Researcher: What is the target, and how does the starting design sit on it?

The target is a bacterial DUF1572 domain-containing protein: MEKTTDKEFLNECKNRINSSFQRLYHCLEQLDDKQIWWRPNDKMNSIGILITHTCGAFRQWTITIMNNEEDVRDRPEEFLDDSKINKQELLQLATKLKSDFITAINNLDSSRLTEQRRIQGYDTTLMSAIFRALTHVEGHVGQVVLLTRIQLDHNYKIFWTPQTDEQRAERKNKH

The starting design is a 63-residue minibinder: NPDHEEPIKALMRFLIAAVAEGNDDMIKFAADTMAEFGSEKGKKFKEYIAQGKTPEEALKLIQ

Backbone model:
Amino acid sequence: MEKTTDKEFLNECKNRINSSFQRLYHCLEQLDDKQIWWRPNDKMNSIGILITHTCGAFRQWTITIMNNEEDVRDRPEEFLDDSKINKQELLQLATKLKSDFITAINNLDSSRLTEQRRIQGYDTTLMSAIFRALTHVEGHVGQVVLLTRIQLDHNYKIFWTPQTDEQRAERKNKH
Amino acid sequence: NPDHEEPIKALMRFLIAAVAEGNDDMIKFAADTMAEFGSEKGKKFKEYIAQGKTPEEALKLIQ
Repeated sequence: MEKTTDKEFLNECKNRINSSFQRLYHCLEQLDDKQIWWRPNDKMNSIGILITHTCGAFRQWTITIMNNEEDVRDRPEEFLDDSKINKQELLQLATKLKSDFITAINNLDSSRLTEQRRIQGYDTTLMSAIFRALTHVEGHVGQVVLLTRIQLDHNYKIFWTPQTDEQRAERKNKH
Repeated sequence: NPDHEEPIKALMRFLIAAVAEGNDDMIKFAADTMAEFGSEKGKKFKEYIAQGKTPEEALKLIQ
């Protein structure tokens, strides 16, 4: 029998990815291709690299496991400056990733949340892998916001922040 | 770690709900992850469980 708290966990996972990617989209809509691939220095990642890495890591830790797929992640490629991914392609990558995750969550039998998996040599449960992947996304989106604000400065349009759950729900419904 | 503040809040909500339902797997997940993320409440919860407290008792003691 499915437990209520397992269902609440899965629903929260969908809410967190939607919230994270809405902030990501808000940044990208203000930037051009040059700004997306700009790096503060040779040792720091561009927004493009952060998004590519975030998507690869997130799929490996969540969708691939939930769907019992072969892991085909190419981690070194995620960090290449010459990937030649433009803004529109990057948005499509992120949107497809989010859609695939939501579909995987919707199809997941909650009894699998305690399933043991091995990812990048690290033993974890499916539940822990999903939660950590979402936390990782949220961290990288914060870095994207910072890099966006550094480049746009006083031209940055601040993302509207809901004051209540009702206000937050109304905002999501308008998108 | 300040980057973990929001995740720890979510985990605390899951812990409270899981204790009320008796979802032992979610209880373990939430407490372990809170402690790993540096939550003192998570660490104390695990300590109380190790001392033989029930999840309900441990939850009351950390709030």

Modeller: All the structures and binding outcomes here are computed, and none is measured. The binder lays two helices against a largely helical surface. On its first helix, Pro7 and Leu11 meet target Phe131, Phe14 meets target Phe9 and Glu12, and Arg13 forms a salt bridge with Glu12. Binder Glu21 and the loop residue Asn23 hydrogen-bond near the target's N-terminus. On the second helix, Met26, Phe29, Thr33 and Phe37 cover a patch built around target Phe9, Met127 and Phe131, while Glu36 pairs with target Arg132.

Researcher: What does the binder mutant Leu11Phe/Ala17Leu/Phe29Tyr do?

Modeller: It underperforms badly in silico, and the model cannot place it reliably. In the baseline, Leu11 touches target Phe131, and Phe29 sits against target Phe9, Met127, Ser128 and Phe131. A larger ring at 11 or a hydroxyl at 29 might crowd that oily patch, but their effects can't be separated from that of Leu17.

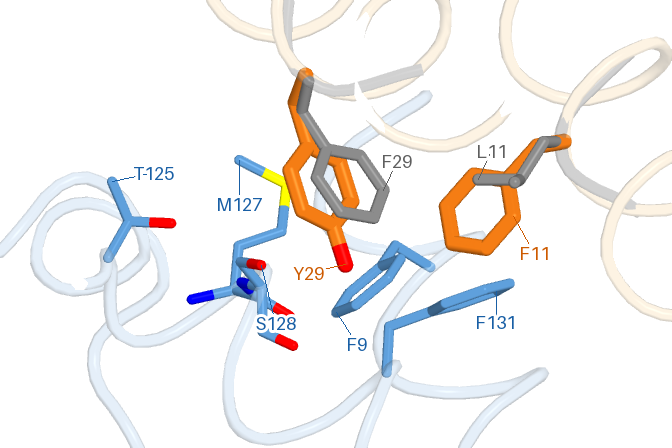
Phe29Tyr and Leu11Phe, overlaid on the baseline pose near target Phe9, Met127 and Phe131, with old side chains gray, new ones orange and target residues blue. Only one of the repeated predictions is pictured each time, with dashes for its possible hydrogen bonds; a bond that most other predictions lack is treated as absent in the text.

Researcher: How about Asp25Ile/Phe29Leu?

Modeller: Predicted binding is much weaker, with no dependable docking. Asp25 rests on target Thr114, and isoleucine removes its charge. Leucine keeps position 29 hydrophobic but may be too small to span the patch that the ring covers.

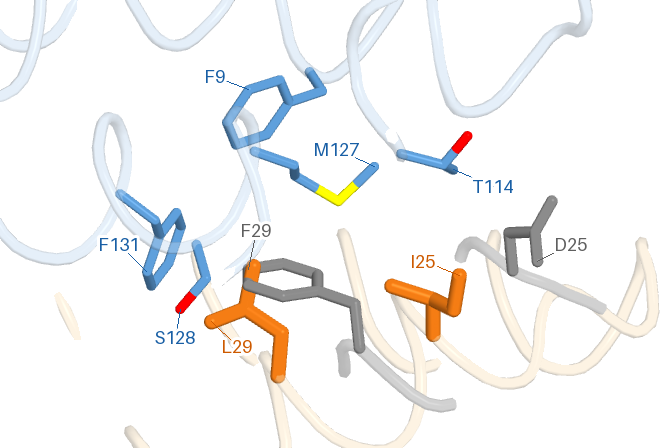
Phe29Leu and Asp25Ile with target Phe9, Thr114, Met127 and Phe131.

Researcher: And Phe14Leu/Ala17Met/Phe37Tyr?

Modeller: Computed binding goes up sharply, and this mutant becomes the baseline. Leu14 keeps the contact with target Phe9 and trades target Glu12 for Glu8. Where Ala17 only grazed target Thr5 and Glu8, the longer methionine lies against both. Tyr37 still covers target Phe131 and Thr135, and its hydroxyl allows a hydrogen bond to Thr135. Binder Ala10 also gains contact with target Glu12, and Met26 with target Thr5. The helices seem to seat more closely, though the credit belongs to the edits as a set.

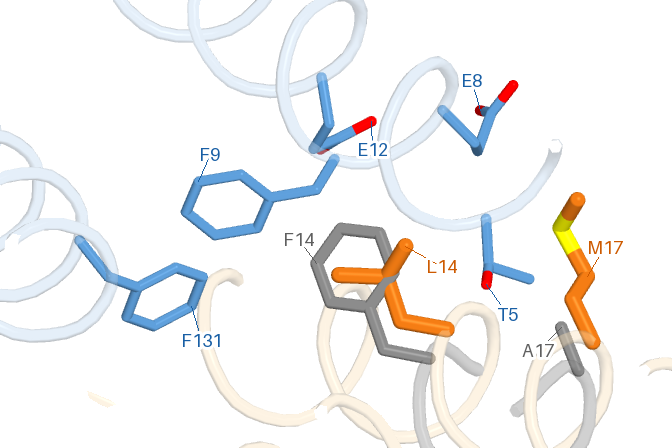
Phe14Leu and Ala17Met with target Thr5, Glu8, Phe9 and Glu12.

Researcher: What happens with Glu21Val/Glu36Val?

Modeller: The calculation strongly disfavors it and finds no convincing pose. Glu21 hydrogen-bonds to the backbone of target Thr4 and Thr5, at the start of a helix, where exposed amide groups welcome a carboxylate. Glu36 pairs with target Arg132. Valine's side chain can do neither job, and it is also a poor helix former.

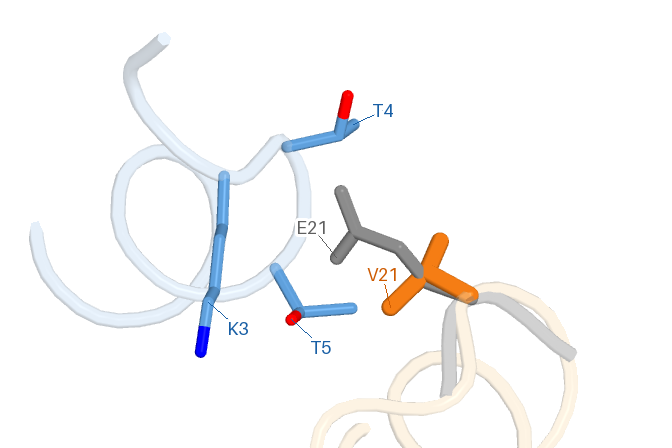
Glu21Val, overlaid on the baseline pose beside target Lys3, Thr4 and Thr5.

Researcher: What about Pro7Arg/Leu14Asn?

Modeller: This mutant falls far short of the baseline in silico, and its placement is uncertain. Pro7 lies against target Arg16 and Phe131, so an arginine there could meet a like charge. Asparagine puts a polar amide where Leu14 covers target Phe9. Either could be costly.

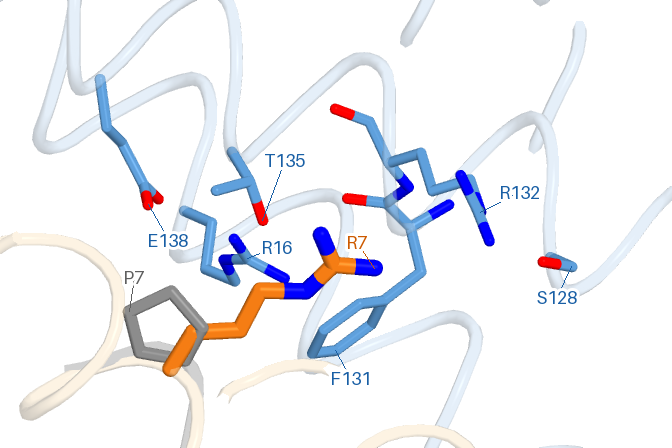
Pro7Arg, overlaid on the baseline pose near target Arg16, Phe131 and Arg132.

Researcher: How does Met17Lys/Ala18Ser/Tyr37Leu fare?

Modeller: Predicted binding is far weaker. Lys17 gains a salt bridge with target Glu8 but loses methionine's contact with target Thr5. Ser18, like the alanine, only brushes Thr5. Leu37 gives up target Thr135, including the hydrogen bond, and hardly reaches target Phe131. Binder Leu14 also leaves target Glu8, while Met26 picks up target Asp6. A new charge pair apparently does not make up for the lost packing.

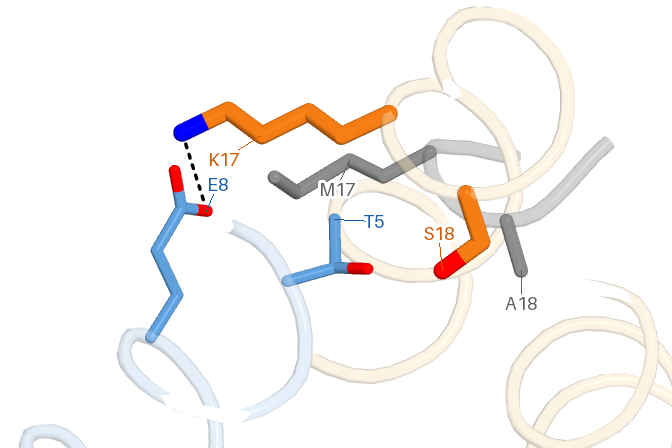
Met17Lys and Ala18Ser with target Thr5 and Glu8.

Researcher: And Glu36Lys/Tyr37Trp?

Modeller: Computed binding drops steeply, leaving no trustworthy pose. Lysine puts a positive charge where Glu36 pairs with target Arg132. Tryptophan is bulkier than tyrosine and lacks its hydroxyl, so it may fit poorly against target Phe131 and Thr135.

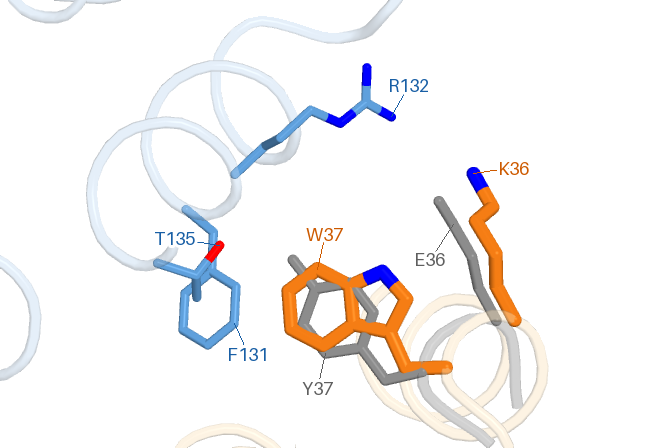
Tyr37Trp and Glu36Lys with target Phe131, Arg132 and Thr135.

Researcher: What comes of His4Ile/Leu11Tyr/Arg13Ala?

Modeller: It is heavily disfavored by the calculation, which settles on no clear complex. His4 only skims target Thr135, so it has little contact to lose. Alanine removes Arg13's salt bridge to target Glu12, and tyrosine adds bulk where Leu11 meets target Phe131. Those two are the likelier causes, though neither is isolated.

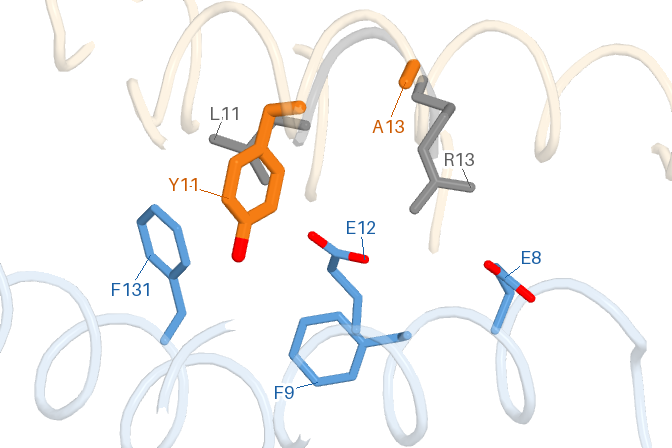
Leu11Tyr and Arg13Ala with target Glu8, Phe9, Glu12 and Phe131.

Researcher: How does Leu14Phe/Met17Leu compare?

Modeller: It underperforms the baseline in silico. The restored Phe14 touches more of the target than leucine does, adding Glu12 and Phe131 to Glu8 and Phe9. However, Leu17 scarcely reaches target Thr5 and Glu8, and binder Ala10 loses target Glu12. Extra contacts at one position need not improve the whole fit. Since Tyr37 is unchanged, this suggests that the Leu14 and Met17 pair contributes in its own right.

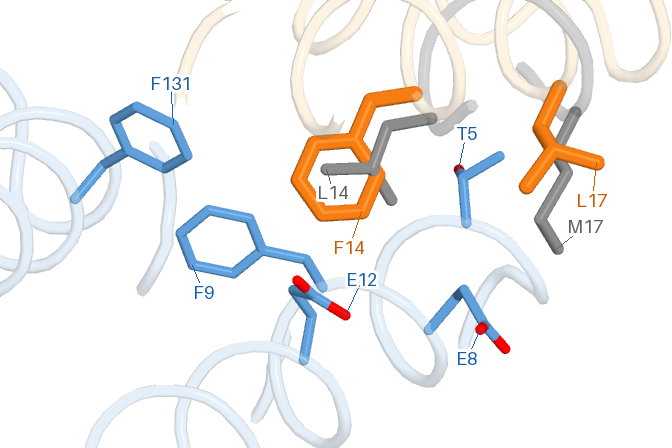
Leu14Phe and Met17Leu with target Thr5, Glu8, Phe9, Glu12 and Phe131.

Researcher: What about Arg13Gly/Asp25Phe/Phe29His?

Modeller: Predicted binding is much weaker, and the binder has no reliable position. Glycine removes the salt bridge to target Glu12 and tends to loosen a helix. Phenylalanine adds bulk beside target Thr114, and histidine brings a smaller, polar ring to the hydrophobic patch under Phe29.

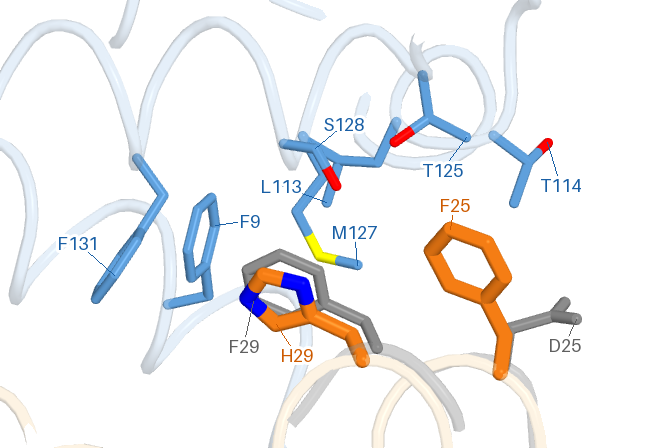
Phe29His and Asp25Phe with target Phe9, Thr114, Met127 and Phe131.

Researcher: And Glu21Gln/Tyr37Lys?

Modeller: Computed binding goes down a long way, with no credible pose. Glutamine has glutamate's shape but no charge, so it may cap the helix at target Thr4 and Thr5 less well. Lysine removes the ring that covers target Phe131 and Thr135, so the loss cannot be pinned on position 21 alone.

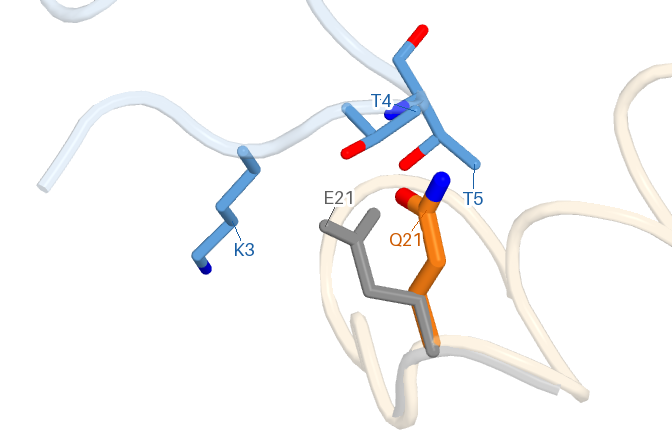
Glu21Gln, overlaid on the baseline pose beside target Lys3, Thr4 and Thr5.

Researcher: What does Asp25Phe/Phe29Trp/Tyr37Ala give?

Modeller: The mutant underperforms by a wide margin in silico and cannot be docked with confidence. It enlarges the side chains facing target Thr114 and the patch around target Met127, while cutting away Tyr37's ring and hydroxyl. Crowding at one end of the second helix and a gap at the other are plausible causes.

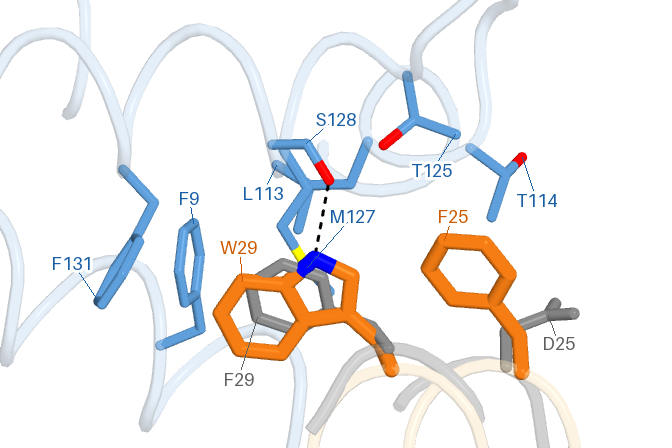
Phe29Trp and Asp25Phe with target Phe9, Thr114, Met127 and Phe131.

Researcher: How about Arg13Gln/Ala18Gly/Phe29His?

Modeller: The calculation disfavors it strongly and leaves the pose unresolved. Glutamine cannot keep the salt bridge to target Glu12, and glycine at 18, near target Thr5, may weaken the binder's helix. Histidine again makes the ring facing target Phe9 and Phe131 more polar, though again alongside other edits.

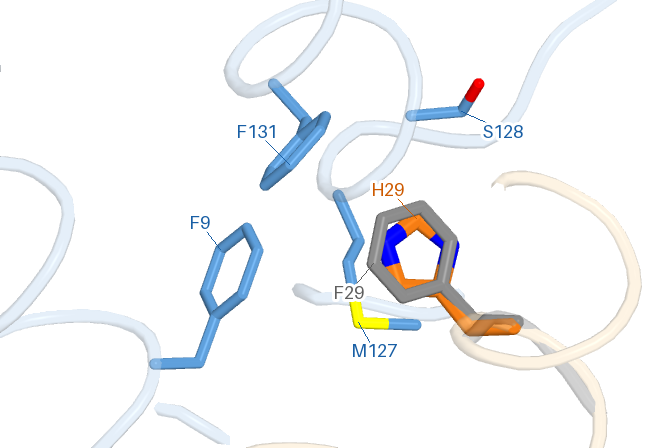
Phe29His, overlaid on the baseline pose against target Phe9, Met127, Ser128 and Phe131.

Researcher: What happens with His4Tyr/Glu5Ala?

Modeller: Predicted binding is stronger, and both edits join the baseline. In the binder's opening loop, Tyr4 settles against target Thr135, which histidine only grazed. Binder position 5 has no lasting target contact as either glutamate or alanine. The longer ring at 4 is the visible explanation, but alanine could help through helix stability or charge.

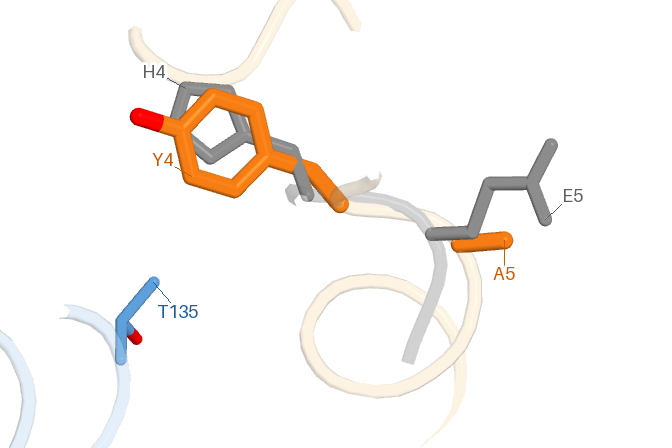
His4Tyr and Glu5Ala with target Thr135.

Researcher: And Pro7Ile/Ala10Gly/Glu36Thr?

Modeller: Computed binding falls markedly, and no well-defined complex emerges. Isoleucine reshapes Pro7's contact with target Phe131, glycine removes the methyl group that Ala10 sets against target Glu12, and threonine cannot form a salt bridge with target Arg132. Any of these might contribute.

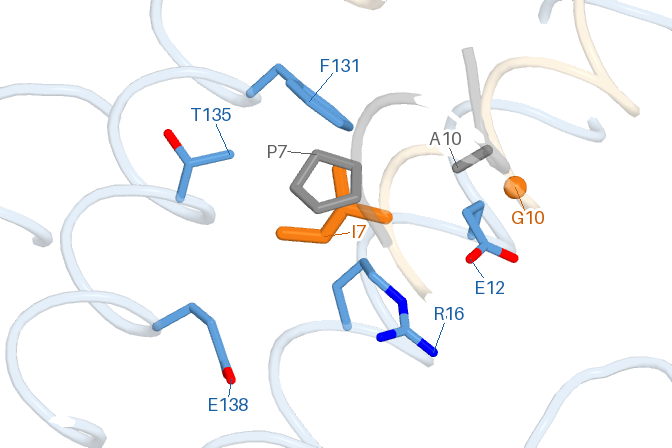
Pro7Ile and Ala10Gly with target Glu12, Arg16, Phe131 and Thr135.

Researcher: What about Tyr4Asp/Glu6Asp/Pro7Asp?

Modeller: It performs far worse than the baseline in silico. Binder Asp4 loses tyrosine's contact with target Thr135, and binder Asp6 only brushes target Arg16, as the glutamate did. Asp7 still touches target Phe131, but now presents a charge to a hydrophobic ring. That mismatch and the lost packing probably both count against it.

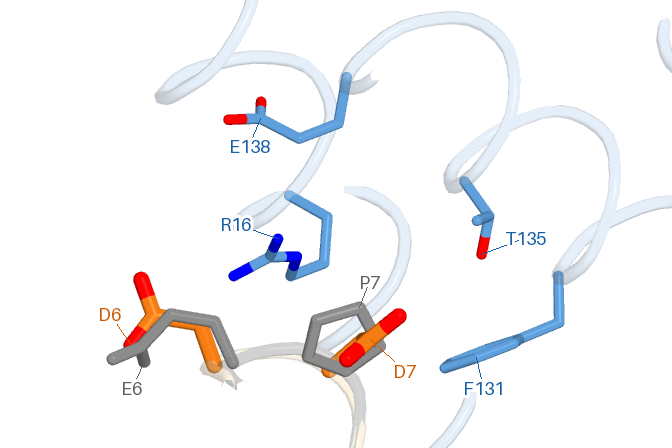
Pro7Asp and Glu6Asp with target Arg16, Phe131, Thr135 and Glu138.

Researcher: Which design comes out best overall?

Modeller: The one carrying His4Tyr/Glu5Ala/Phe14Leu/Ala17Met/Phe37Tyr. It far outperforms the start in silico, and its interface is predicted with confidence. In this model, binder Arg13 pairs with target Glu8 instead of Glu12.

Its sequence is: NPDYAEPIKALMRLLIMAVAEGNDDMIKFAADTMAEYGSEKGKKFKEYIAQGKTPEEALKLIQ

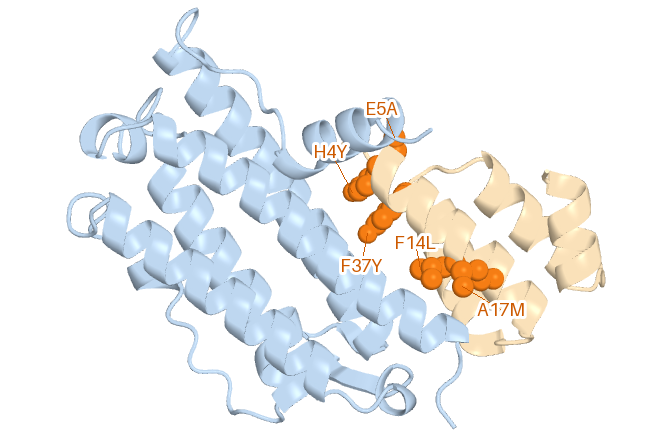
The whole final complex, with the target pale blue, the binder pale orange and the side chains that differ from the start as orange spheres.

Researcher: So what does this target want from a binder?

Modeller: The predictions favor well-fitted hydrophobic cover over target Phe9, Met127 and Phe131, supplied by binder Pro7, Leu11, Leu14, Met26, Phe29 and Thr33. Beside that patch, they favor a long, uncharged Met17 against target Thr5 and Glu8, a small Ala10 against target Glu12, and tyrosines at binder positions 4 and 37 against target Thr135, with Tyr37 hydrogen-bonding to it.

Around the edge, they favor keeping binder Glu21 and Asn23 for hydrogen bonds at the start of the target's first helix, Glu36 for target Arg132, Arg13 for target Glu8 or Glu12, and Asp25 beside target Thr114.

They disfavor mutants that replace Phe29 or Tyr37, enlarge Leu11, put a charge at binder position 7, introduce glycine into the first helix or remove those charged partners. Because every edit comes in combination, these preferences are firmer for the groups than for any single position.